User: The target is pantothenate kinase from an unclassified Marinobacterium: MISKQVQHLLSWLTNYHQLGTRVVIAVVGPPGAGKSTFSEELVDTYNNTKGDGQAAVIPMDGFHLTNEILVERGRLDRKGAPDTFDVQGLISLVRRIKQADADVRYPIFDRSIEASHIDAGLLPKGCEVVVVEGNYLLLDEAPWSELAPYFDLTVFTSPTFEELERRLIQRWLDHGYTQQQAEQKAWKNDLPNAKTVVERSRKADLVFDQD
The starting minibinder is: MLEEILYRALKEGGFSDENWEKLSRSPGSLYFGVRPAEFFESEEELEAARRSSDPFDRFVGDNVSWLIENGVPSEVLFSESFKEELRRYRRRRR

Co-folded model of the target and the binder:
Amino acid sequence: MISKQVQHLLSWLTNYHQLGTRVVIAVVGPPGAGKSTFSEELVDTYNNTKGDGQAAVIPMDGFHLTNEILVERGRLDRKGAPDTFDVQGLISLVRRIKQADADVRYPIFDRSIEASHIDAGLLPKGCEVVVVEGNYLLLDEAPWSELAPYFDLTVFTSPTFEELERRLIQRWLDHGYTQQQAEQKAWKNDLPNAKTVVERSRKADLVFDQD
Amino acid sequence: MLEEILYRALKEGGFSDENWEKLSRSPGSLYFGVRPAEFFESEEELEAARRSSDPFDRFVGDNVSWLIENGVPSEVLFSESFKEELRRYRRRRR
Repeated sequence: MISKQVQHLLSWLTNYHQLGTRVVIAVVGPPGAGKSTFSEELVDTYNNTKGDGQAAVIPMDGFHLTNEILVERGRLDRKGAPDTFDVQGLISLVRRIKQADADVRYPIFDRSIEASHIDAGLLPKGCEVVVVEGNYLLLDEAPWSELAPYFDLTVFTSPTFEELERRLIQRWLDHGYTQQQAEQKAWKNDLPNAKTVVERSRKADLVFDQD
Repeated sequence: MLEEILYRALKEGGFSDENWEKLSRSPGSLYFGVRPAEFFESEEELEAARRSSDPFDRFVGDNVSWLIENGVPSEVLFSESFKEELRRYRRRRR
């Protein structure tokens, strides 16, 4: 089913007729929605057809604020919420990506240390399709709404809320928590974030329902 | 689907198809209200959750309250038959 959705988007890209002009795609959905899997399949399929390095994924998660900042703000419990990211840094990056006039470096989040490596990613000037993926790229409130002019196409993908809950709880179970603990962790942070994305995002150009 | 459990309970009480359509236009709010509804026995418990210092309690309290605010009768929401259906659904899906 993801491959069918990727084929739909690839067909749109072909009909767009802007070969040699960079296309910036936002892939958006709540936590647990499978954005990274969709984005990676899209990019891999494009590159298999068009050549290596012609498409890339740039995840928003490199713009997490540091745990030190979140502790100072009393927000570590809500890491992943809209106010726990360096949104201005992301806006600046996406603007440079859309300009397509130079190689662009970007931060990469390292889950093993819960921190980003500044400038660890490189987007070459010649990359034709850039997929920016993240939860809040379509959030219809400042400062997130400032991203809107830079996206040529927006895609929203999500399973049902029931499936999101199952996936988010399973993530905590996989980290060794009990069922009760995992449910509480998902309901205290992940699911409020998911609700925010679904309810407060502007409408995407393409909406893919999973399941 | 979880929301079908609420629909069936409401249908027994004469809840109109028009009112159901209004609720179903907000499927996320519907899910987030119905899923934790079994945690509450009364409007008093619901209001206590909304005043709690625990963000989990406030979140679930607000979500369940959305149902009442949008026309779900509290006697349906807090009925034992509705709660037993929710528990049965959860046991089946784990």

Reply: All structures and effects of sequence changes discussed here are inferred from computer predictions, not measured.

User: What happens to predicted binding when the binder carries Tyr31→Arg? The starting design has no reliable pose, so Tyr31 has no known partners.

Reply: Binding is predicted to deteriorate. The mutant has no reliable pose either, so contacts cannot explain why.

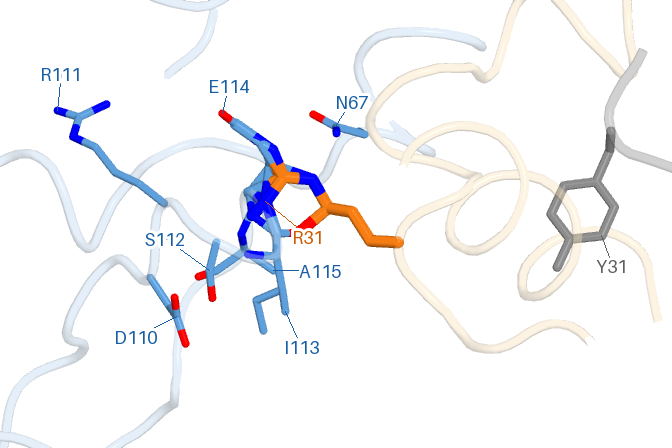
Tyr31→Arg near target Asn67 and Asp110 to Ala115, with the old binder overlaid on the new pose, the old side chain gray, the new orange and target residues blue. These views use one predicted model apiece and draw its polar contacts as dashes; only those that persist from model to model count as bonds in the text.

User: Does Ser29→Tyr/Arg35→Asp, also at positions without known partners, lose or gain predicted affinity?

Reply: It loses predicted affinity. There is still no dependable pose, and the starting design remains the template.

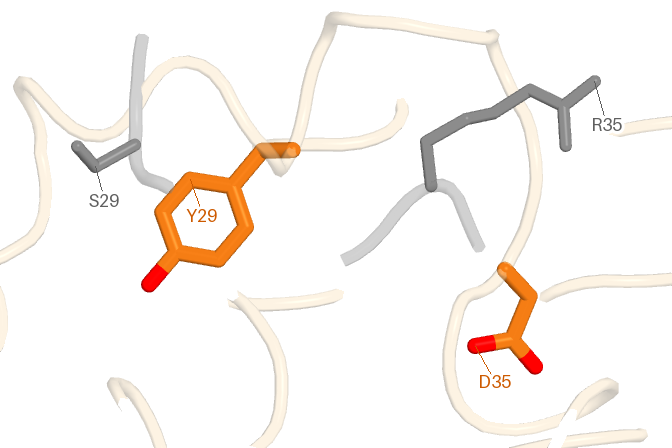
Ser29→Tyr/Arg35→Asp, with the old binder overlaid on the new pose and no target residue near enough to draw.

User: Is Phe32→Leu/Ser53→Asp, in helix 3 and a loop respectively, predicted to bind worse? Neither position has defined contacts.

Reply: No, it is predicted to bind far better, and becomes the template. A clear pose emerges, with Leu32 against target Phe161, Trp187 and Lys195, while Asp53 makes no lasting contact. Leucine may fit this largely hydrophobic patch better than a rigid ring, though the substitutions are not tested separately.

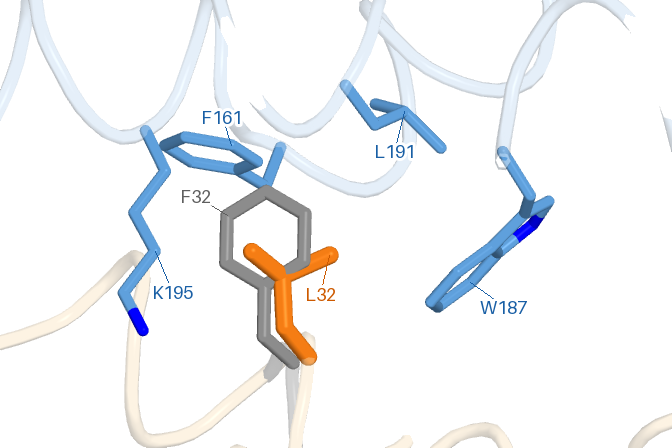
Phe32→Leu with target Phe161, Trp187, Leu191 and Lys195.

User: Val60, in the binder's helix 5, rests against target Trp187. What happens with Val60→Glu?

Reply: Predicted binding deteriorates sharply, and the pose becomes uncertain. Burying a carboxylate beside the tryptophan ring is probably costly.

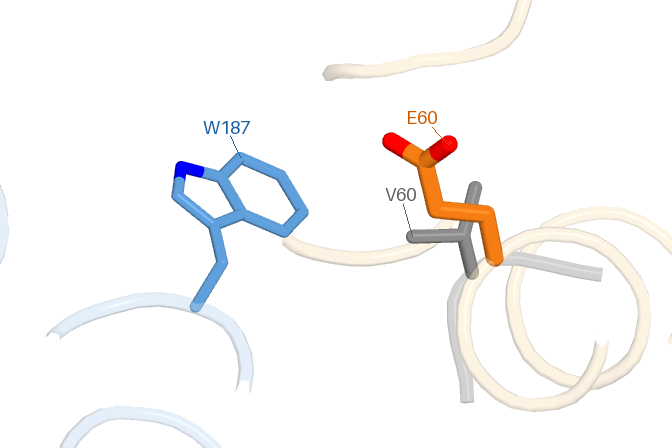
Val60→Glu with target Trp187.

User: Binder Asn63, on the same helix, hydrogen-bonds to target Lys195. Does Asn63→Ala lose or gain computed affinity?

Reply: It loses a great deal of predicted affinity and has no settled pose. Alanine's side chain cannot accept a hydrogen bond, suggesting that this link helps position the helix.

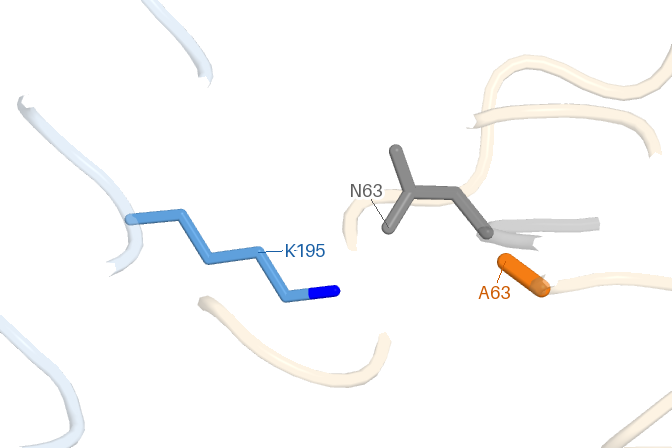
Asn63→Ala overlaid on the earlier pose, with target Lys195.

User: Is Tyr31→Phe/Phe59→Leu/Tyr89→Met expected to bind worse? Tyr31 lies against target Phe161, Glu162 and Glu165, hydrogen-bonding to Glu165. Phe59 covers target Trp187, Pro192 and Lys195, and Tyr89 touches and hydrogen-bonds to target Glu162.

Reply: Yes, far worse in the prediction, with no trustworthy pose. Removing both glutamate-binding hydroxyls is a plausible cause, but the smaller residue at 59 could contribute.

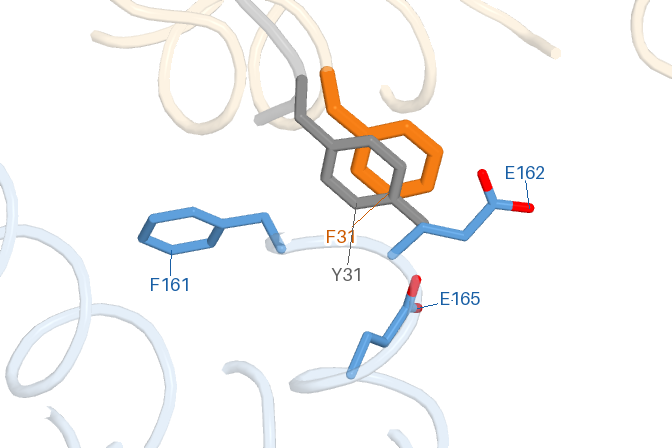
Tyr31→Phe overlaid on the earlier pose, with target Phe161, Glu162 and Glu165.

User: What happens if those Tyr31 contacts alone are altered, with Tyr31→Met?

Reply: Predicted binding deteriorates greatly, and the pose is again unresolved. Methionine is hydrophobic but offers neither a flat ring for target Phe161 nor a hydroxyl for Glu165, and either may matter.

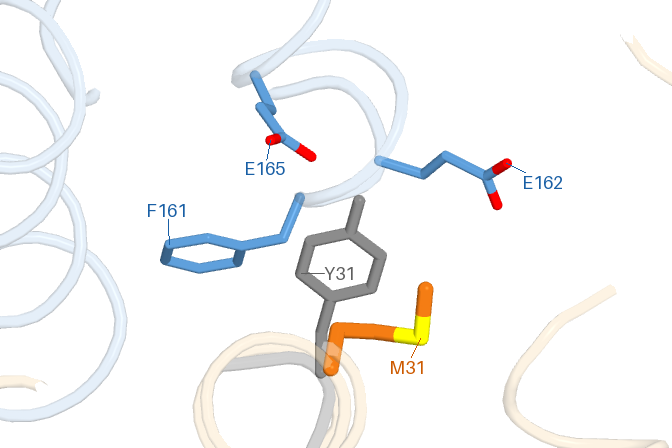
Tyr31→Met overlaid on the earlier pose, with target Phe161, Glu162 and Glu165.

User: Does Leu32→Val/Phe56→Met lose or gain modelled affinity? Leu32 meets target Phe161, Trp187 and Lys195, while Phe56, in helix 5, meets Trp187 and Lys188.

Reply: It loses much of its predicted affinity. Val32 keeps target Phe161 and Trp187 but misses Lys195, and Met56 keeps only Trp187. Less packing along the lysines' carbon chains may be responsible, though neither substitution is isolated.

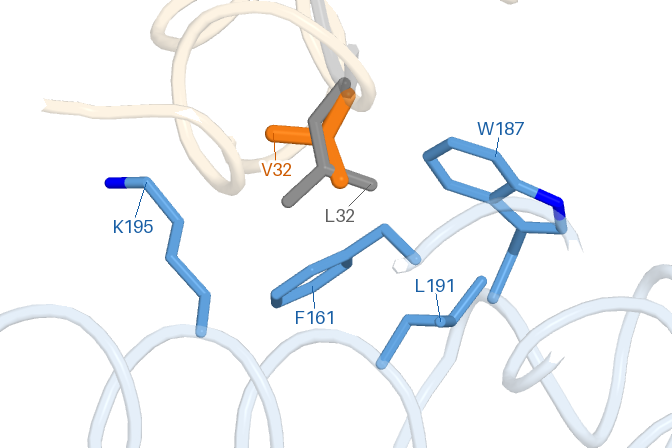
Leu32→Val with target Phe161, Trp187, Leu191 and Lys195.

User: Is Leu32→Ile/Arg35→Ile/Phe56→His predicted to bind worse? Besides those Leu32 and Phe56 contacts, it involves Arg35, which leans on target Trp187 and forms a salt bridge with Glu165.

Reply: Yes, it is expected to bind far worse, and no firm pose remains. It removes a charge pair and reshapes the packing around target Trp187, so several causes are possible.

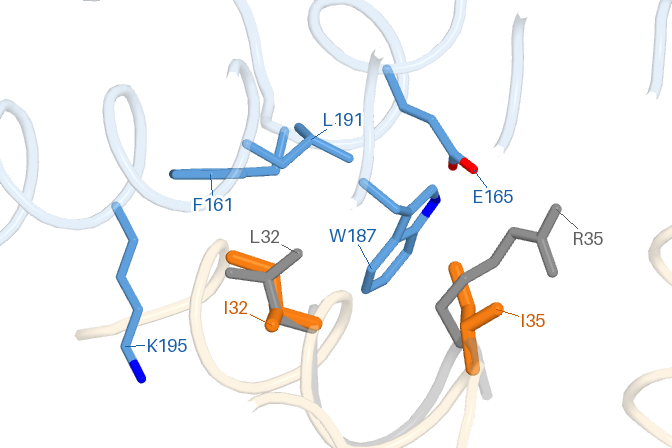
Leu32→Ile/Arg35→Ile overlaid on the earlier pose, with target Phe161, Glu165, Trp187, Leu191 and Lys195.

User: Ser26, in a binder loop, grazes target Glu199. What happens with Ser26→Asn?

Reply: Binding is predicted to improve, and this mutant becomes the template. Asn26 also only brushes target Glu199, so the contacts do not explain the gain.

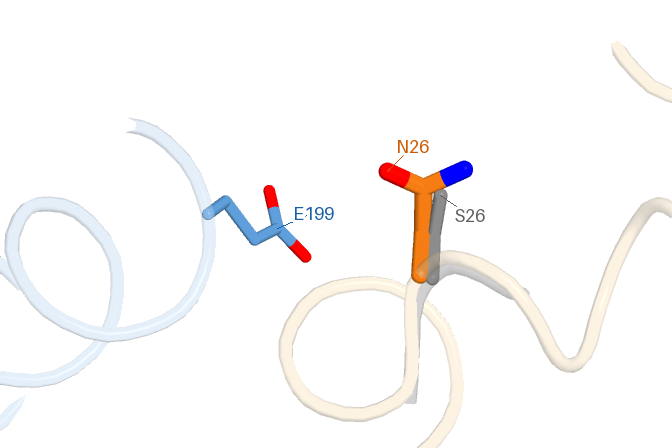
Ser26→Asn with target Glu199.

User: Does Pro36→Ala/Arg58→Gln/Phe59→Met lose or gain computed affinity? Pro36 touches target Trp187, Arg58 has no regular partner, and Phe59 now spans Trp187, Leu191, Pro192 and Lys195.

Reply: It gains predicted affinity, and all three substitutions enter the template. Ala36 keeps target Trp187, Gln58 stays uninvolved, and Met59 retains Trp187 and Pro192. Binder Phe39 and Asn63 now also reach Trp187. Replacing proline may let helix 3 settle around that ring, but no single substitution can be credited.

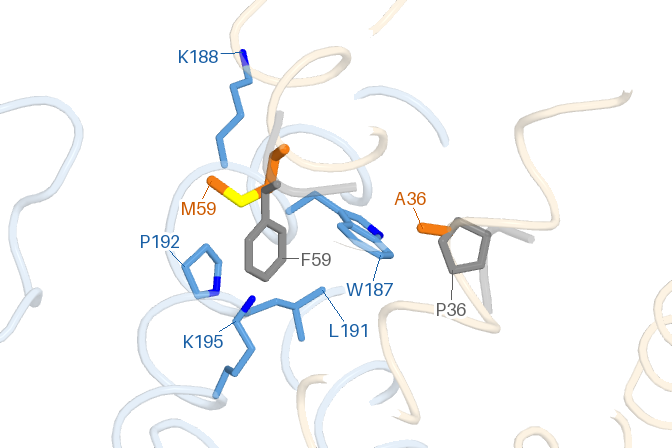
Pro36→Ala/Phe59→Met with target Trp187, Lys188, Leu191, Pro192 and Lys195.

User: The binder's Met1 only skims target Glu162. Is Met1→Ser expected to bind worse?

Reply: No, about equally in the prediction, and the template keeps Met1. Ser1 has no persistent contact, so this terminal residue seems to contribute little.

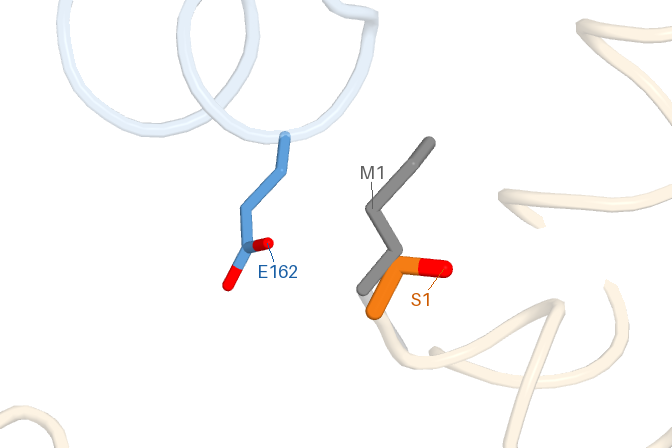
Met1→Ser with target Glu162.

User: What happens with Arg35→Gly? Arg35 rests on target Trp187 and Glu165, and now forms salt bridges with both Glu165 and Glu183.

Reply: Predicted binding deteriorates heavily. Gly35 scarcely reaches target Trp187, binder Ala36 and Phe39 lose that ring, and Leu32 loses target Phe161. New contacts from binder Met1 to Glu162 and Arg94 to Glu183 do not compensate. Arginine probably anchors helix 3 through both charge and packing, and glycine may also loosen the helix.

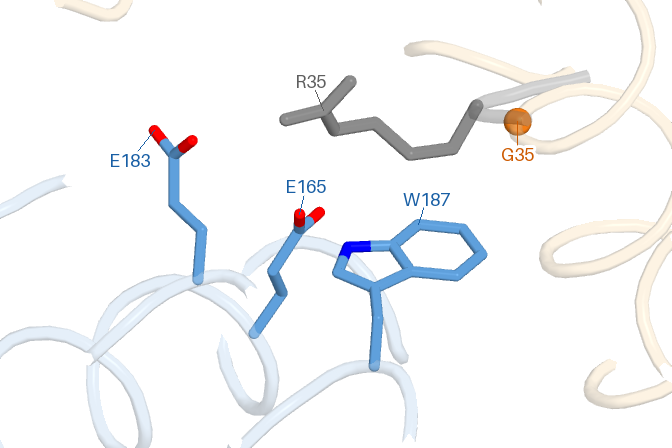
Arg35→Gly with target Glu165, Glu183 and Trp187.

User: Does Tyr31→Phe/Phe56→Thr lose or gain modelled affinity? Tyr31 has its earlier contacts, including the hydrogen bond to target Glu165, and Phe56 lies across target Gln184, Trp187 and Lys188.

Reply: The predicted loss is large. Phe31 preserves the packing but not the hydrogen bond, and Thr56 just grazes target Lys188. Binder Leu32, Met59 and Asn63 lose target Phe161, Pro192 and Trp187 respectively, although Met1 picks up Thr160. The missing hydroxyl, the small polar residue at 56, or both could be responsible.

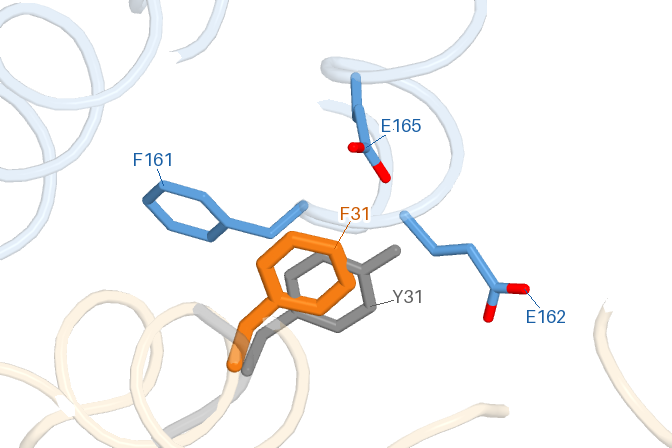
Tyr31→Phe with target Phe161, Glu162 and Glu165.

User: Binder Met59 sits against target Trp187 and Pro192. Is Met59→Gly expected to bind worse?

Reply: Yes, it is predicted to bind worse. Gly59 loses target Pro192 and hardly meets Trp187, probably leaving a hydrophobic patch uncovered.

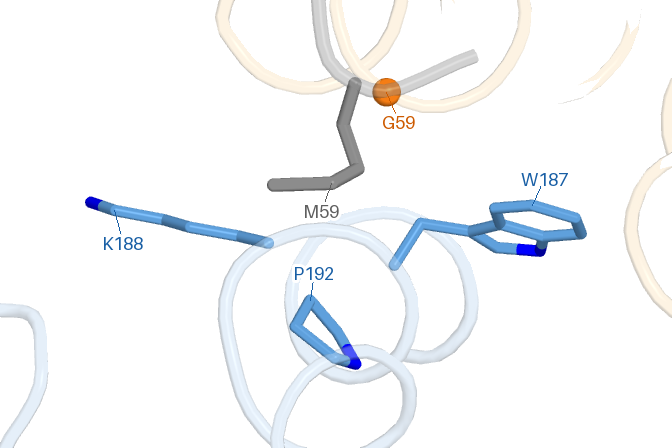
Met59→Gly with target Trp187, Lys188 and Pro192.

User: What happens with Phe56→Val/Met59→Phe? Phe56 contacts target Gln184, Trp187 and Lys188, and Met59 contacts Trp187 and Pro192.

Reply: Predicted binding stays about level, so the template is unchanged. Val56 keeps the same partners and Phe59 adds target Leu191 and Lys195, while binder Asn63 slips off Trp187. A ring at 56 thus seems dispensable, at least with phenylalanine at 59.

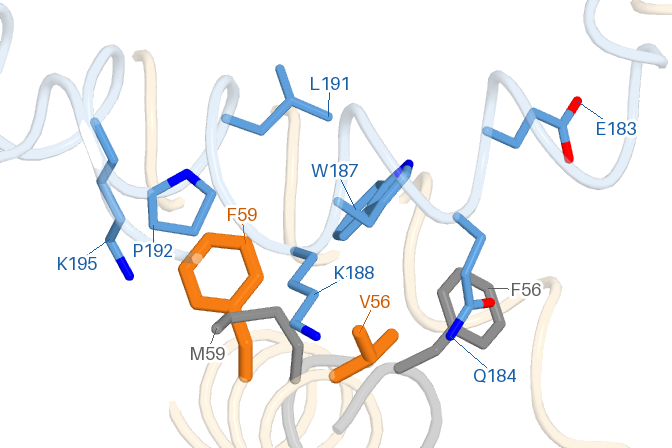
Phe56→Val/Met59→Phe with target Glu183, Gln184, Trp187, Lys188, Leu191, Pro192 and Lys195.

User: Which design is best overall?

Reply: The template carrying Ser26→Asn/Phe32→Leu/Pro36→Ala/Ser53→Asp/Arg58→Gln/Phe59→Met has a well-defined modelled interface and is predicted to bind far better than the start: MLEEILYRALKEGGFSDENWEKLSRNPGSLYLGVRAAEFFESEEELEAARRSDDPFDQMVGDNVSWLIENGVPSEVLFSESFKEELRRYRRRRR

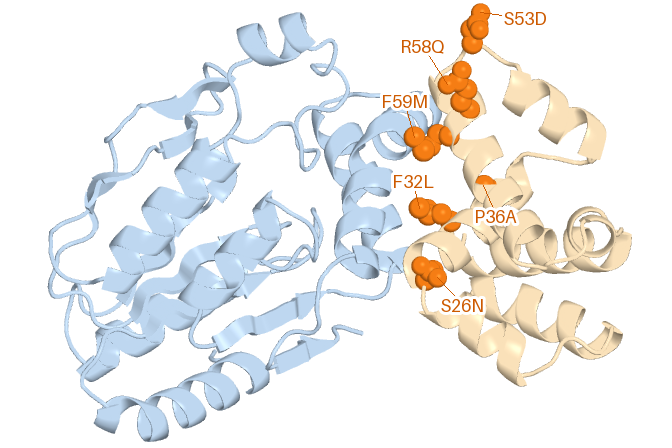
The final complex, with the target pale blue, the binder pale orange and side chains that differ from the start as orange spheres.

User: What does this target want from a binder?

Reply: The predictions favor a largely hydrophobic cradle for target Trp187, built from binder helices 3 and 5: Leu32, Ala36, Phe39, Val60, methionine or phenylalanine at 59, and phenylalanine at 56, or valine when paired with Phe59.

Around it, they favor polar partners for the target's charges. Binder Tyr31 packs beside target Phe161 and hydrogen-bonds to Glu165, Arg35 pairs with Glu165 and Glu183, and Asn63 hydrogen-bonds to Lys195. Binder Tyr89 and Arg93 also engage target Glu162, and Gly28 and Ser29 hydrogen-bond to Glu199, though none of these is tested alone. Asparagine is preferred to serine at 26 for unclear reasons.

The predictions argue against a negative charge at 60, glycine at 35 or 59, alanine at 63 and replacing Tyr31. Valine or isoleucine at 32 and polar residues at 56 also look risky, though they appear only in combinations.